The target is Kil protein.

Target sequence: MNEPVRKGNVYRSPAPTAQAYLIMETGTKTATVINIRSGREYIIRLAALANEYELIGTPYATKKETI

Starting binder sequence: MSKEERRREEIAEQMIMAFASILKNQPKKEAEKLIKDNVKNFVNKGRRSGRPKLYLRQAKKAFKETGDPDFEFIVRLFEEELAQ

This is the structural model for those sequences.
Amino acid sequence: MNEPVRKGNVYRSPAPTAQAYLIMETGTKTATVINIRSGREYIIRLAALANEYELIGTPYATKKETI
Amino acid sequence: MSKEERRREEIAEQMIMAFASILKNQPKKEAEKLIKDNVKNFVNKGRRSGRPKLYLRQAKKAFKETGDPDFEFIVRLFEEELAQ
């Protein structure tokens, strides 16, 4: 089951450097991400994140949501 | 608070949440190494920009709000790096 790309997810690049990116915002086709080592912002396509990157973190809930 | 300042606080908060998330979802030794390397980078960057305690403040806030020992570990890493 694939988790949708959303704010707070952390993805690891498939490249040998294994850089990691924190999702800050999502748009229709892209996300604004921050490289967690450098702090630089980038734009990455949602399809690339979902299909090519490894999900290594999910949003930490600081407040329980009532259902 | 200015728009730029609010953005910096949001980034710091999300980064701290990301560190805790990595601790929970990755092998412990790999997560700790990655986080330690990032703590060093962000303290150094903060010193150059005059905001060396930005991330420590957010980590302390997260620990206070949750009691989660992963945030306490993160707080300790930032405190140790800042003391150097």

All the structures and binding outcomes here are computational predictions, and none has been measured.

We begin with D37E, N41L and K45D, and predicted binding is weaker, so the starting design remains the parent. The binder's Glu37 gains a salt bridge to the target's Arg37. But the binder's Asn41 and Lys45 had been hydrogen bonding to the backbone of target Arg37 and Ser38. Leu41 can only lean on the arginine, and Asp45 loses touch, which may outweigh the new charge pair.

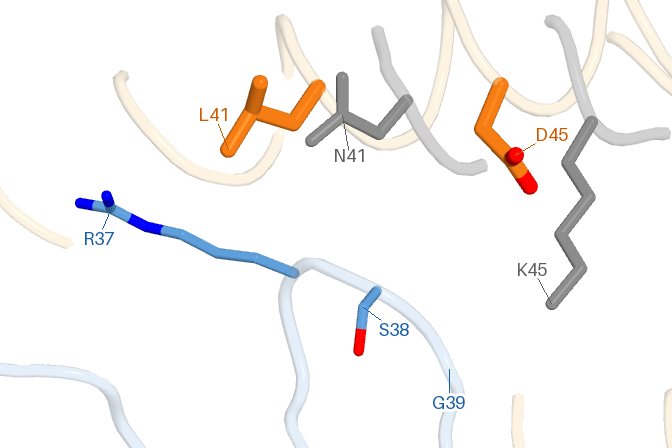
N41L and K45D beside target Arg37, Ser38 and Gly39, with old side chains gray, new ones orange and target residues blue. The close-ups each come from a single predicted structure, whose polar contacts are dashed; some don't hold up in repeat predictions, and the text doesn't count them.

Next comes G46N, and predicted binding is much stronger. Glycine made no lasting contact from this spot on the binder's second helix, whereas asparagine hydrogen bonds to the backbone of target Ser38, a job Lys45 gives up. The binder's Phe42 also shifts from target Ile36 to Ser38 and forms a backbone hydrogen bond with target Arg37, while binder Phe19 takes up Ile36. The asparagine seems to reseat the helix against this loop. This is our new parent.

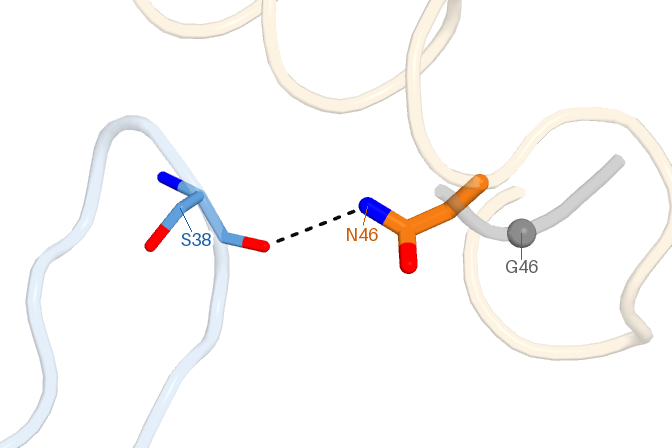
G46N beside target Ser38, with the old binder laid onto the new pose.

With E10F, Q14H and Q26R, predicted binding is much weaker, and we keep the parent. The binder's Phe10 still touches target Lys7 and Met24 but cannot make glutamate's salt bridge to the lysine. His14 lets go of both and only grazes target Leu22. Binder Arg26 pairs with target Glu54, but sits near the positive Arg12 and loses glutamine's hydrogen bond to the backbone of target Ile56. Any of these could contribute.

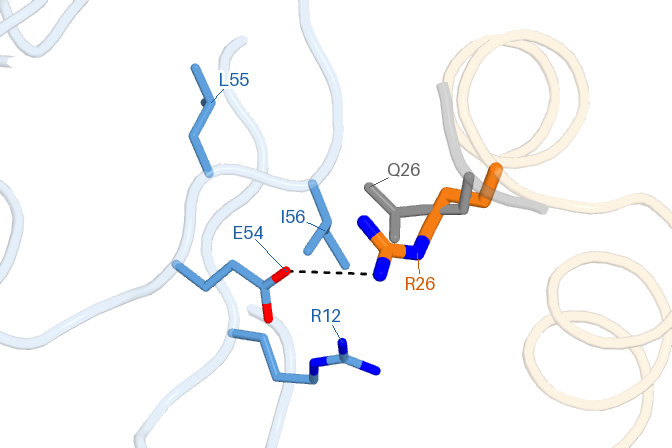
Q26R with target Arg12, Glu54, Leu55 and Ile56.

M17V, N25S and F71Y leave predicted binding about the same, and are not kept. The binder's positions 17 and 71 both come away from target Tyr60, and Ser25 only brushes the stretch around target Gly57, where asparagine had rested. These contacts appear to be dispensable.

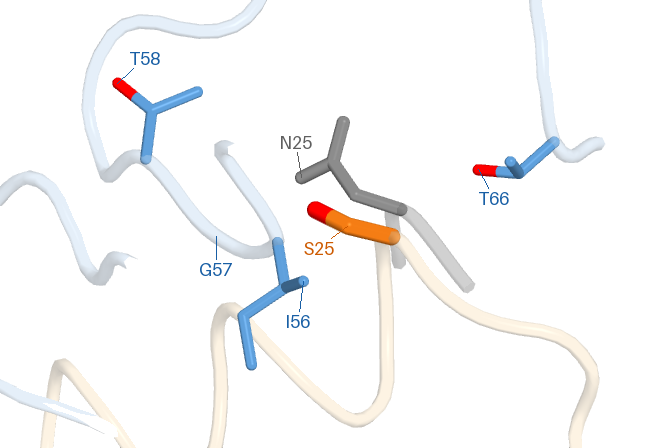
N25S with target Ile56, Gly57, Thr58 and Thr66.

The following step combines R7E, E10D and N41D, and predicted binding becomes much weaker. The binder's Arg7 had formed salt bridges with target Glu25 and Glu41, which a glutamate would repel. Asp10, shorter than glutamate, no longer reaches target Lys7 or Met24. Binder Asp41 trades a hydrogen bond to the backbone of target Arg37 for a salt bridge, apparently too little to compensate. The parent stands.

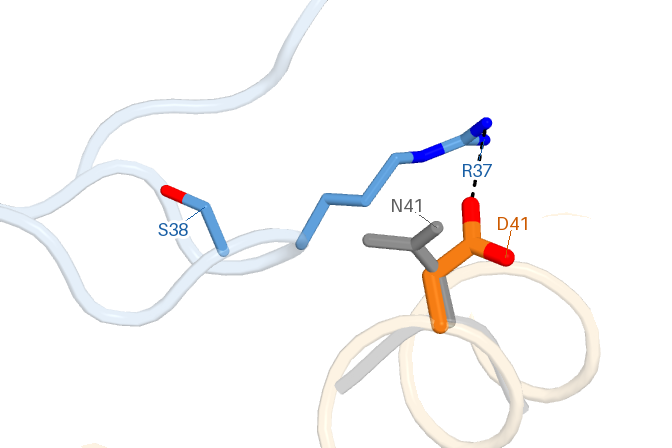
N41D with target Arg37 and Ser38.

For M17N, S21A and K24F, predicted binding is essentially unchanged, and so is our parent. The binder's positions 17 and 24 leave target Tyr60, with Phe24 settling against target Lys63, and the small Ala21 fits against target Gly57. Again, Tyr60 seems to matter little.

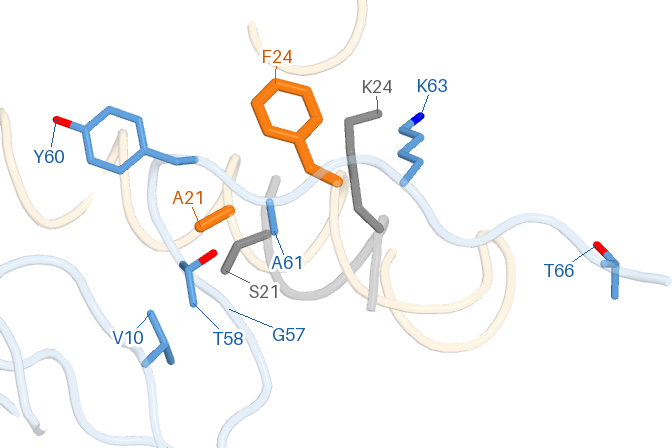
S21A and K24F with target Val10, Gly57, Thr58, Tyr60, Ala61, Lys63 and Thr66.

A31G makes no real difference to predicted binding and is set aside. Neither residue engages the target from this position on the binder's second helix.

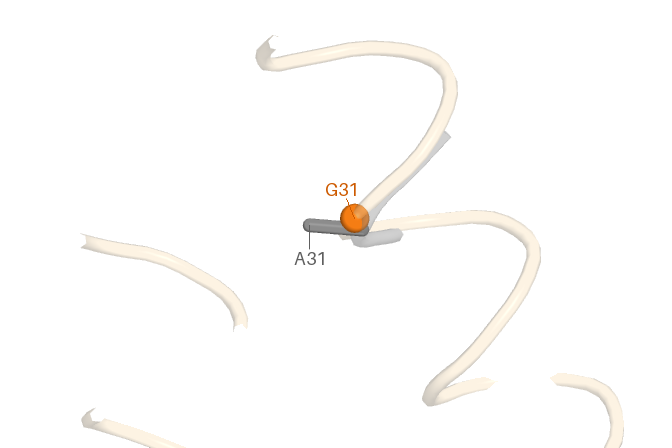
A31G, with no target residue close enough to be drawn.

Now we take Q14M, K33A and N41G, and predicted binding is stronger. The binder's Met14 keeps glutamine's contacts with target Lys7 and Met24 and adds Leu22, and a flexible, nonpolar chain suits that greasy strand surface. Binder position 33 is out of contact either way, and Gly41 gives up the hydrogen bond to target Arg37. Methionine is the likeliest contributor, though this step doesn't isolate it. All three mutations pass into the new parent.

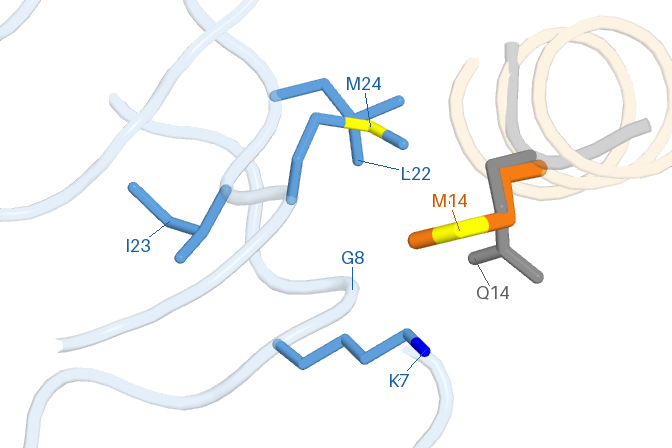
Q14M with target Lys7, Gly8, Leu22, Ile23 and Met24.

D37N gives weaker predicted binding, so aspartate stays. In this parent, the binder's Asp37 forms a salt bridge with the target's Arg37. Asparagine is nearly the same shape but neutral, and hardly meets the arginine, which suggests that the charge is what counts.

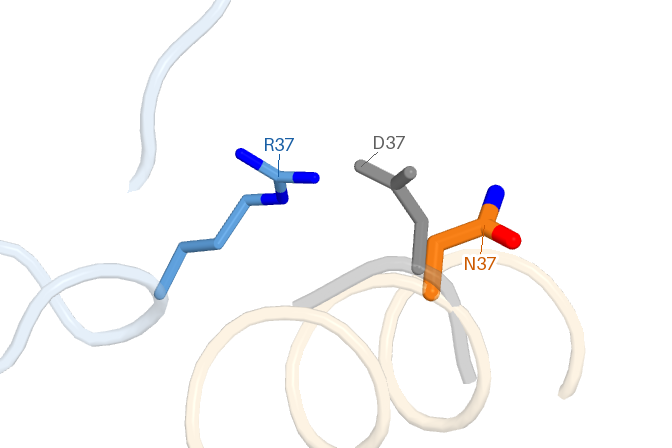
D37N with target Arg37.

After M14D, N25T and F42N, predicted binding is much weaker, and we return to the parent. The binder's Asp14 puts a charge against target Met24 and loses Lys7 and Leu22. Asn42 comes off target Gly39, as does binder Arg51. Thr25 and Asn42 both add hydrogen bonds to the target's backbone, but these apparently cannot replace the lost packing.

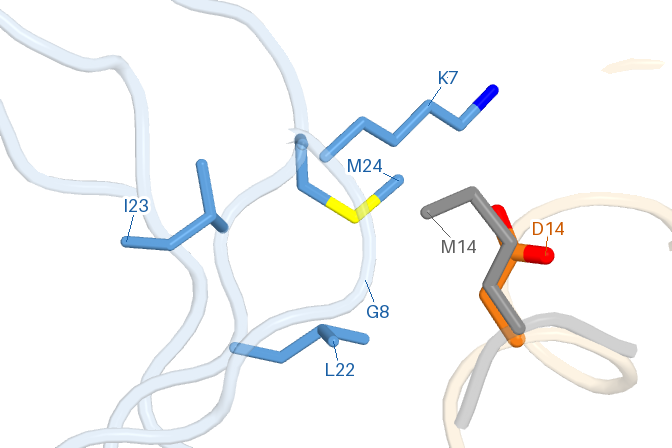
M14D with target Lys7, Gly8, Leu22, Ile23 and Met24.

Predicted binding holds steady with L34I, which is not adopted. The binder's leucine only skims target Arg12 and Ile56, and isoleucine skims just Arg12, so little seems to be at stake.

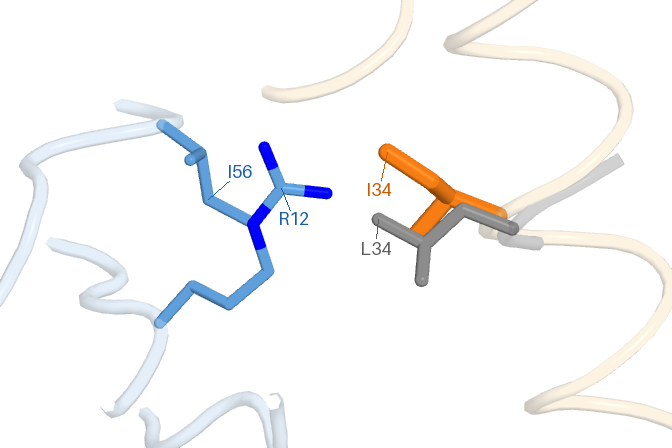
L34I with target Arg12 and Ile56.

F42M makes predicted binding much weaker, and phenylalanine is retained. The backbone hydrogen bond to target Arg37 survives, but the contact with target Gly39 goes, along with binder Arg51's hold on that glycine. Asn42 showed the same pattern. A flat ring can lie close against a glycine's exposed backbone, and that is probably what methionine fails to reproduce.

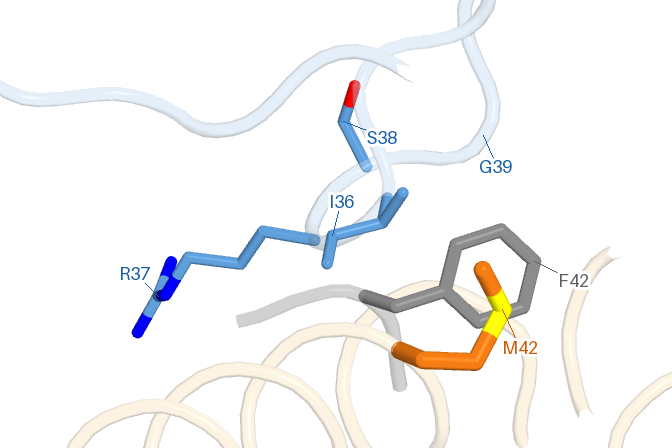
F42M with target Ile36, Arg37, Ser38 and Gly39.

With R51Y, predicted binding stays about level, and the parent carries on. From the binder's third helix, arginine had touched target Gly39 and hydrogen bonded to its backbone, while tyrosine does neither. So the previous step's loss more likely came from the ring at position 42 than from Arg51.

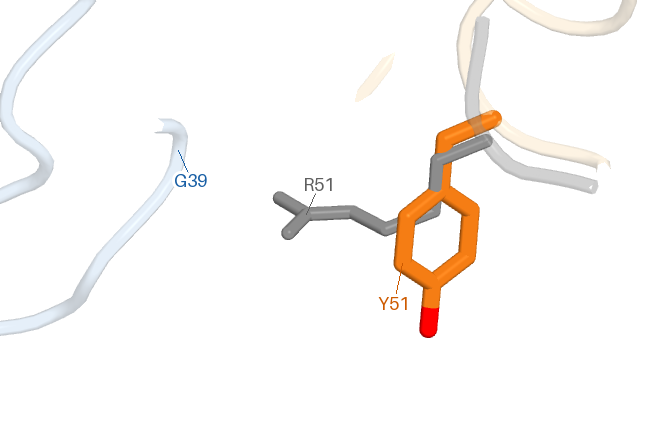
R51Y with target Gly39.

Then we have I22V, D37E and N46Y, for which predicted binding is much weaker. The binder's Val22 still meets target Val10 and Ile56, Glu37 keeps the salt bridge to target Arg37, and Tyr46 still hydrogen bonds to target Ser38. Elsewhere a few contacts slip, including the salt bridge from binder Arg7 to target Glu25, but the contacts don't clearly explain a drop this large. None of the three is kept.

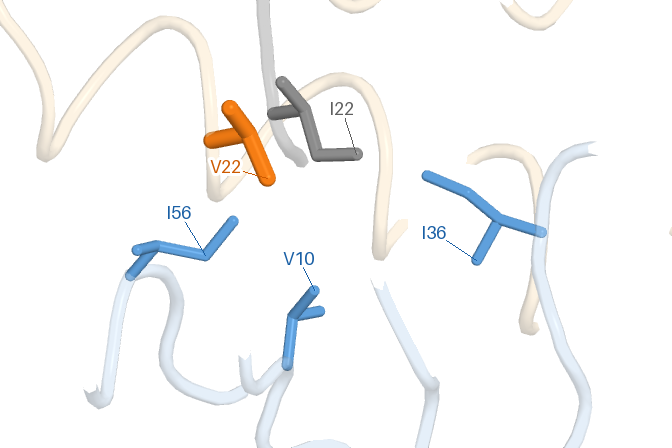
I22V with target Val10, Ile36 and Ile56.

I22R, on its own, leads to much weaker predicted binding and is dropped. The binder's isoleucine sat against target Val10 and Ile56, and arginine holds only Ile56. Along the same helix, Ala18 leaves target Leu22, and Ser21 and Asn25 leave target Gly57. A long, charged side chain in this hydrophobic spot probably pushes the helix out of place.

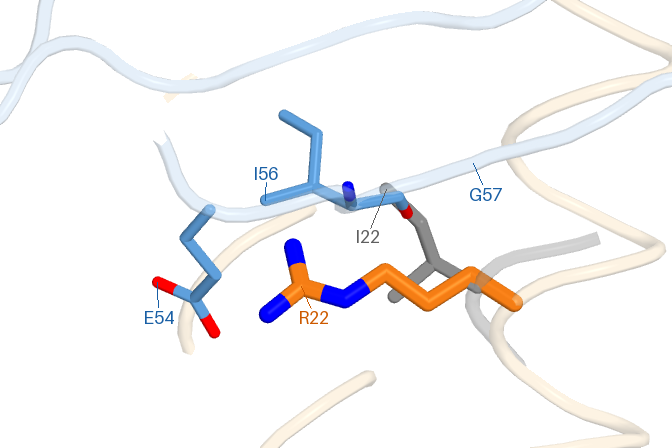
I22R with target Glu54, Ile56 and Gly57, with the old binder laid onto the new pose.

Together, M15T, A20R and A62K produce stronger predicted binding, and this design becomes the parent. The binder's Met15 had touched target Leu22, Ile34 and Ile36, while threonine touches only Ile36. Neither Arg20 nor Lys62 engages the target. Binder Glu10 and Ile11 now reach target Met24, so the first helix may be sitting more snugly, but we can't credit any single mutation.

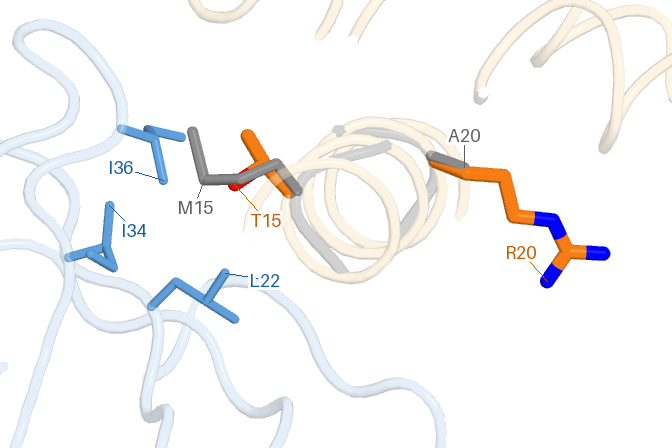
M15T and A20R with target Leu22, Ile34 and Ile36.

Predicted binding is weaker with F19K, E30R and K45R, so the parent is unchanged. The binder's Lys19 replaces a ring's nonpolar contact with target Ile36 by a hydrogen bond to its backbone. Arg30 pairs with target Glu54 but also approaches target Arg12, much as Arg26 did. Arg45, like lysine, lies by target Ser38 and the positive Arg40. The lost ring and the added repulsion are both plausible causes.

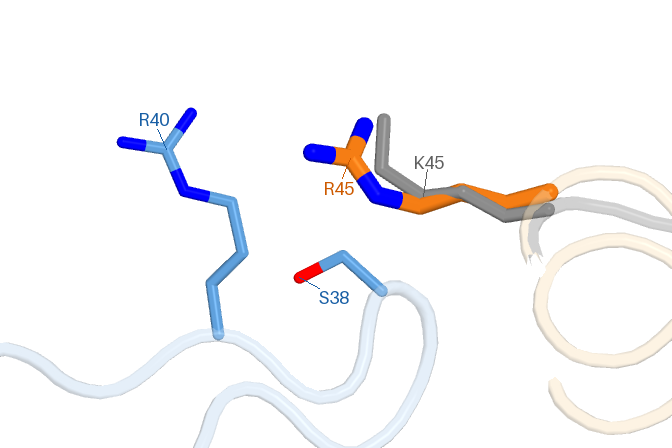
K45R with target Ser38 and Arg40.

E10L, F19W and S21H leave predicted binding roughly where it was, and are not carried forward. The binder's Leu10 keeps target Met24 and loses the salt bridge to Lys7, but also removes a negative charge near target Glu25. Trp19 still covers target Ile36. His21 gives up serine's hydrogen bond to target Thr58 and reaches Pro59. These gains and losses may simply cancel.

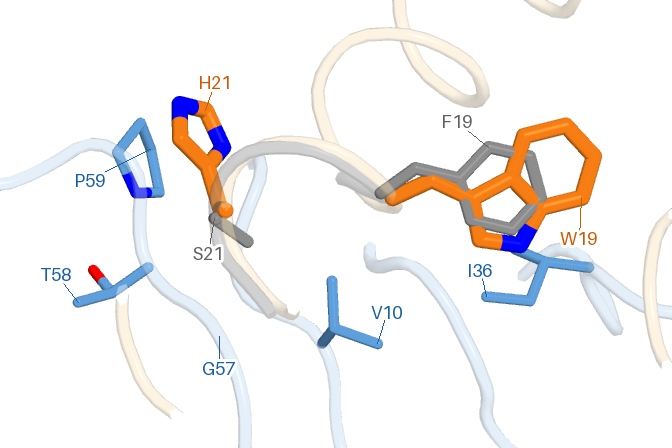
S21H and F19W with target Val10, Ile36, Gly57, Thr58 and Pro59.

The best design overall therefore carries Q14M, M15T, A20R, K33A, N41G, G46N and A62K. Its interface is modelled with confidence, and its predicted binding is much stronger than at the start.

Final binder sequence: MSKEERRREEIAEMTIMAFRSILKNQPKKEAEALIKDNVKGFVNKNRRSGRPKLYLRQAKKKFKETGDPDFEFIVRLFEEELAQ

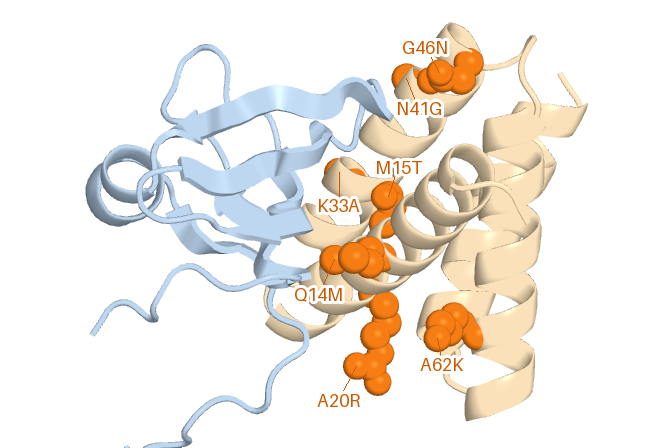
The whole final complex, with the target pale blue, the binder pale orange and side chains that differ from the start as orange spheres.

So what does this target want? Along its strands, the predictions favor nonpolar side chains from the binder's first helix, with isoleucine at 22 against target Val10 and Ile56 and, less certainly, methionine at 14 across target Leu22 and Met24. At the target's loop from Ile36 to Gly39, they favor asparagine at binder position 46 to bond with the backbone, phenylalanine at 42 to lie on Gly39, and aspartate at 37 to pair with Arg37. An aromatic ring at binder position 19 and arginine at 7, facing target Glu25 and Glu41, also look useful, though neither was changed alone.

The predictions argue against a charge at binder position 22, losing the ring at 42 and neutralizing 37. More tentatively, they discourage aspartate at 14 and arginines near the target's Arg12. Binder positions 31, 34 and 51, and those facing target Tyr60, appear to leave room for change.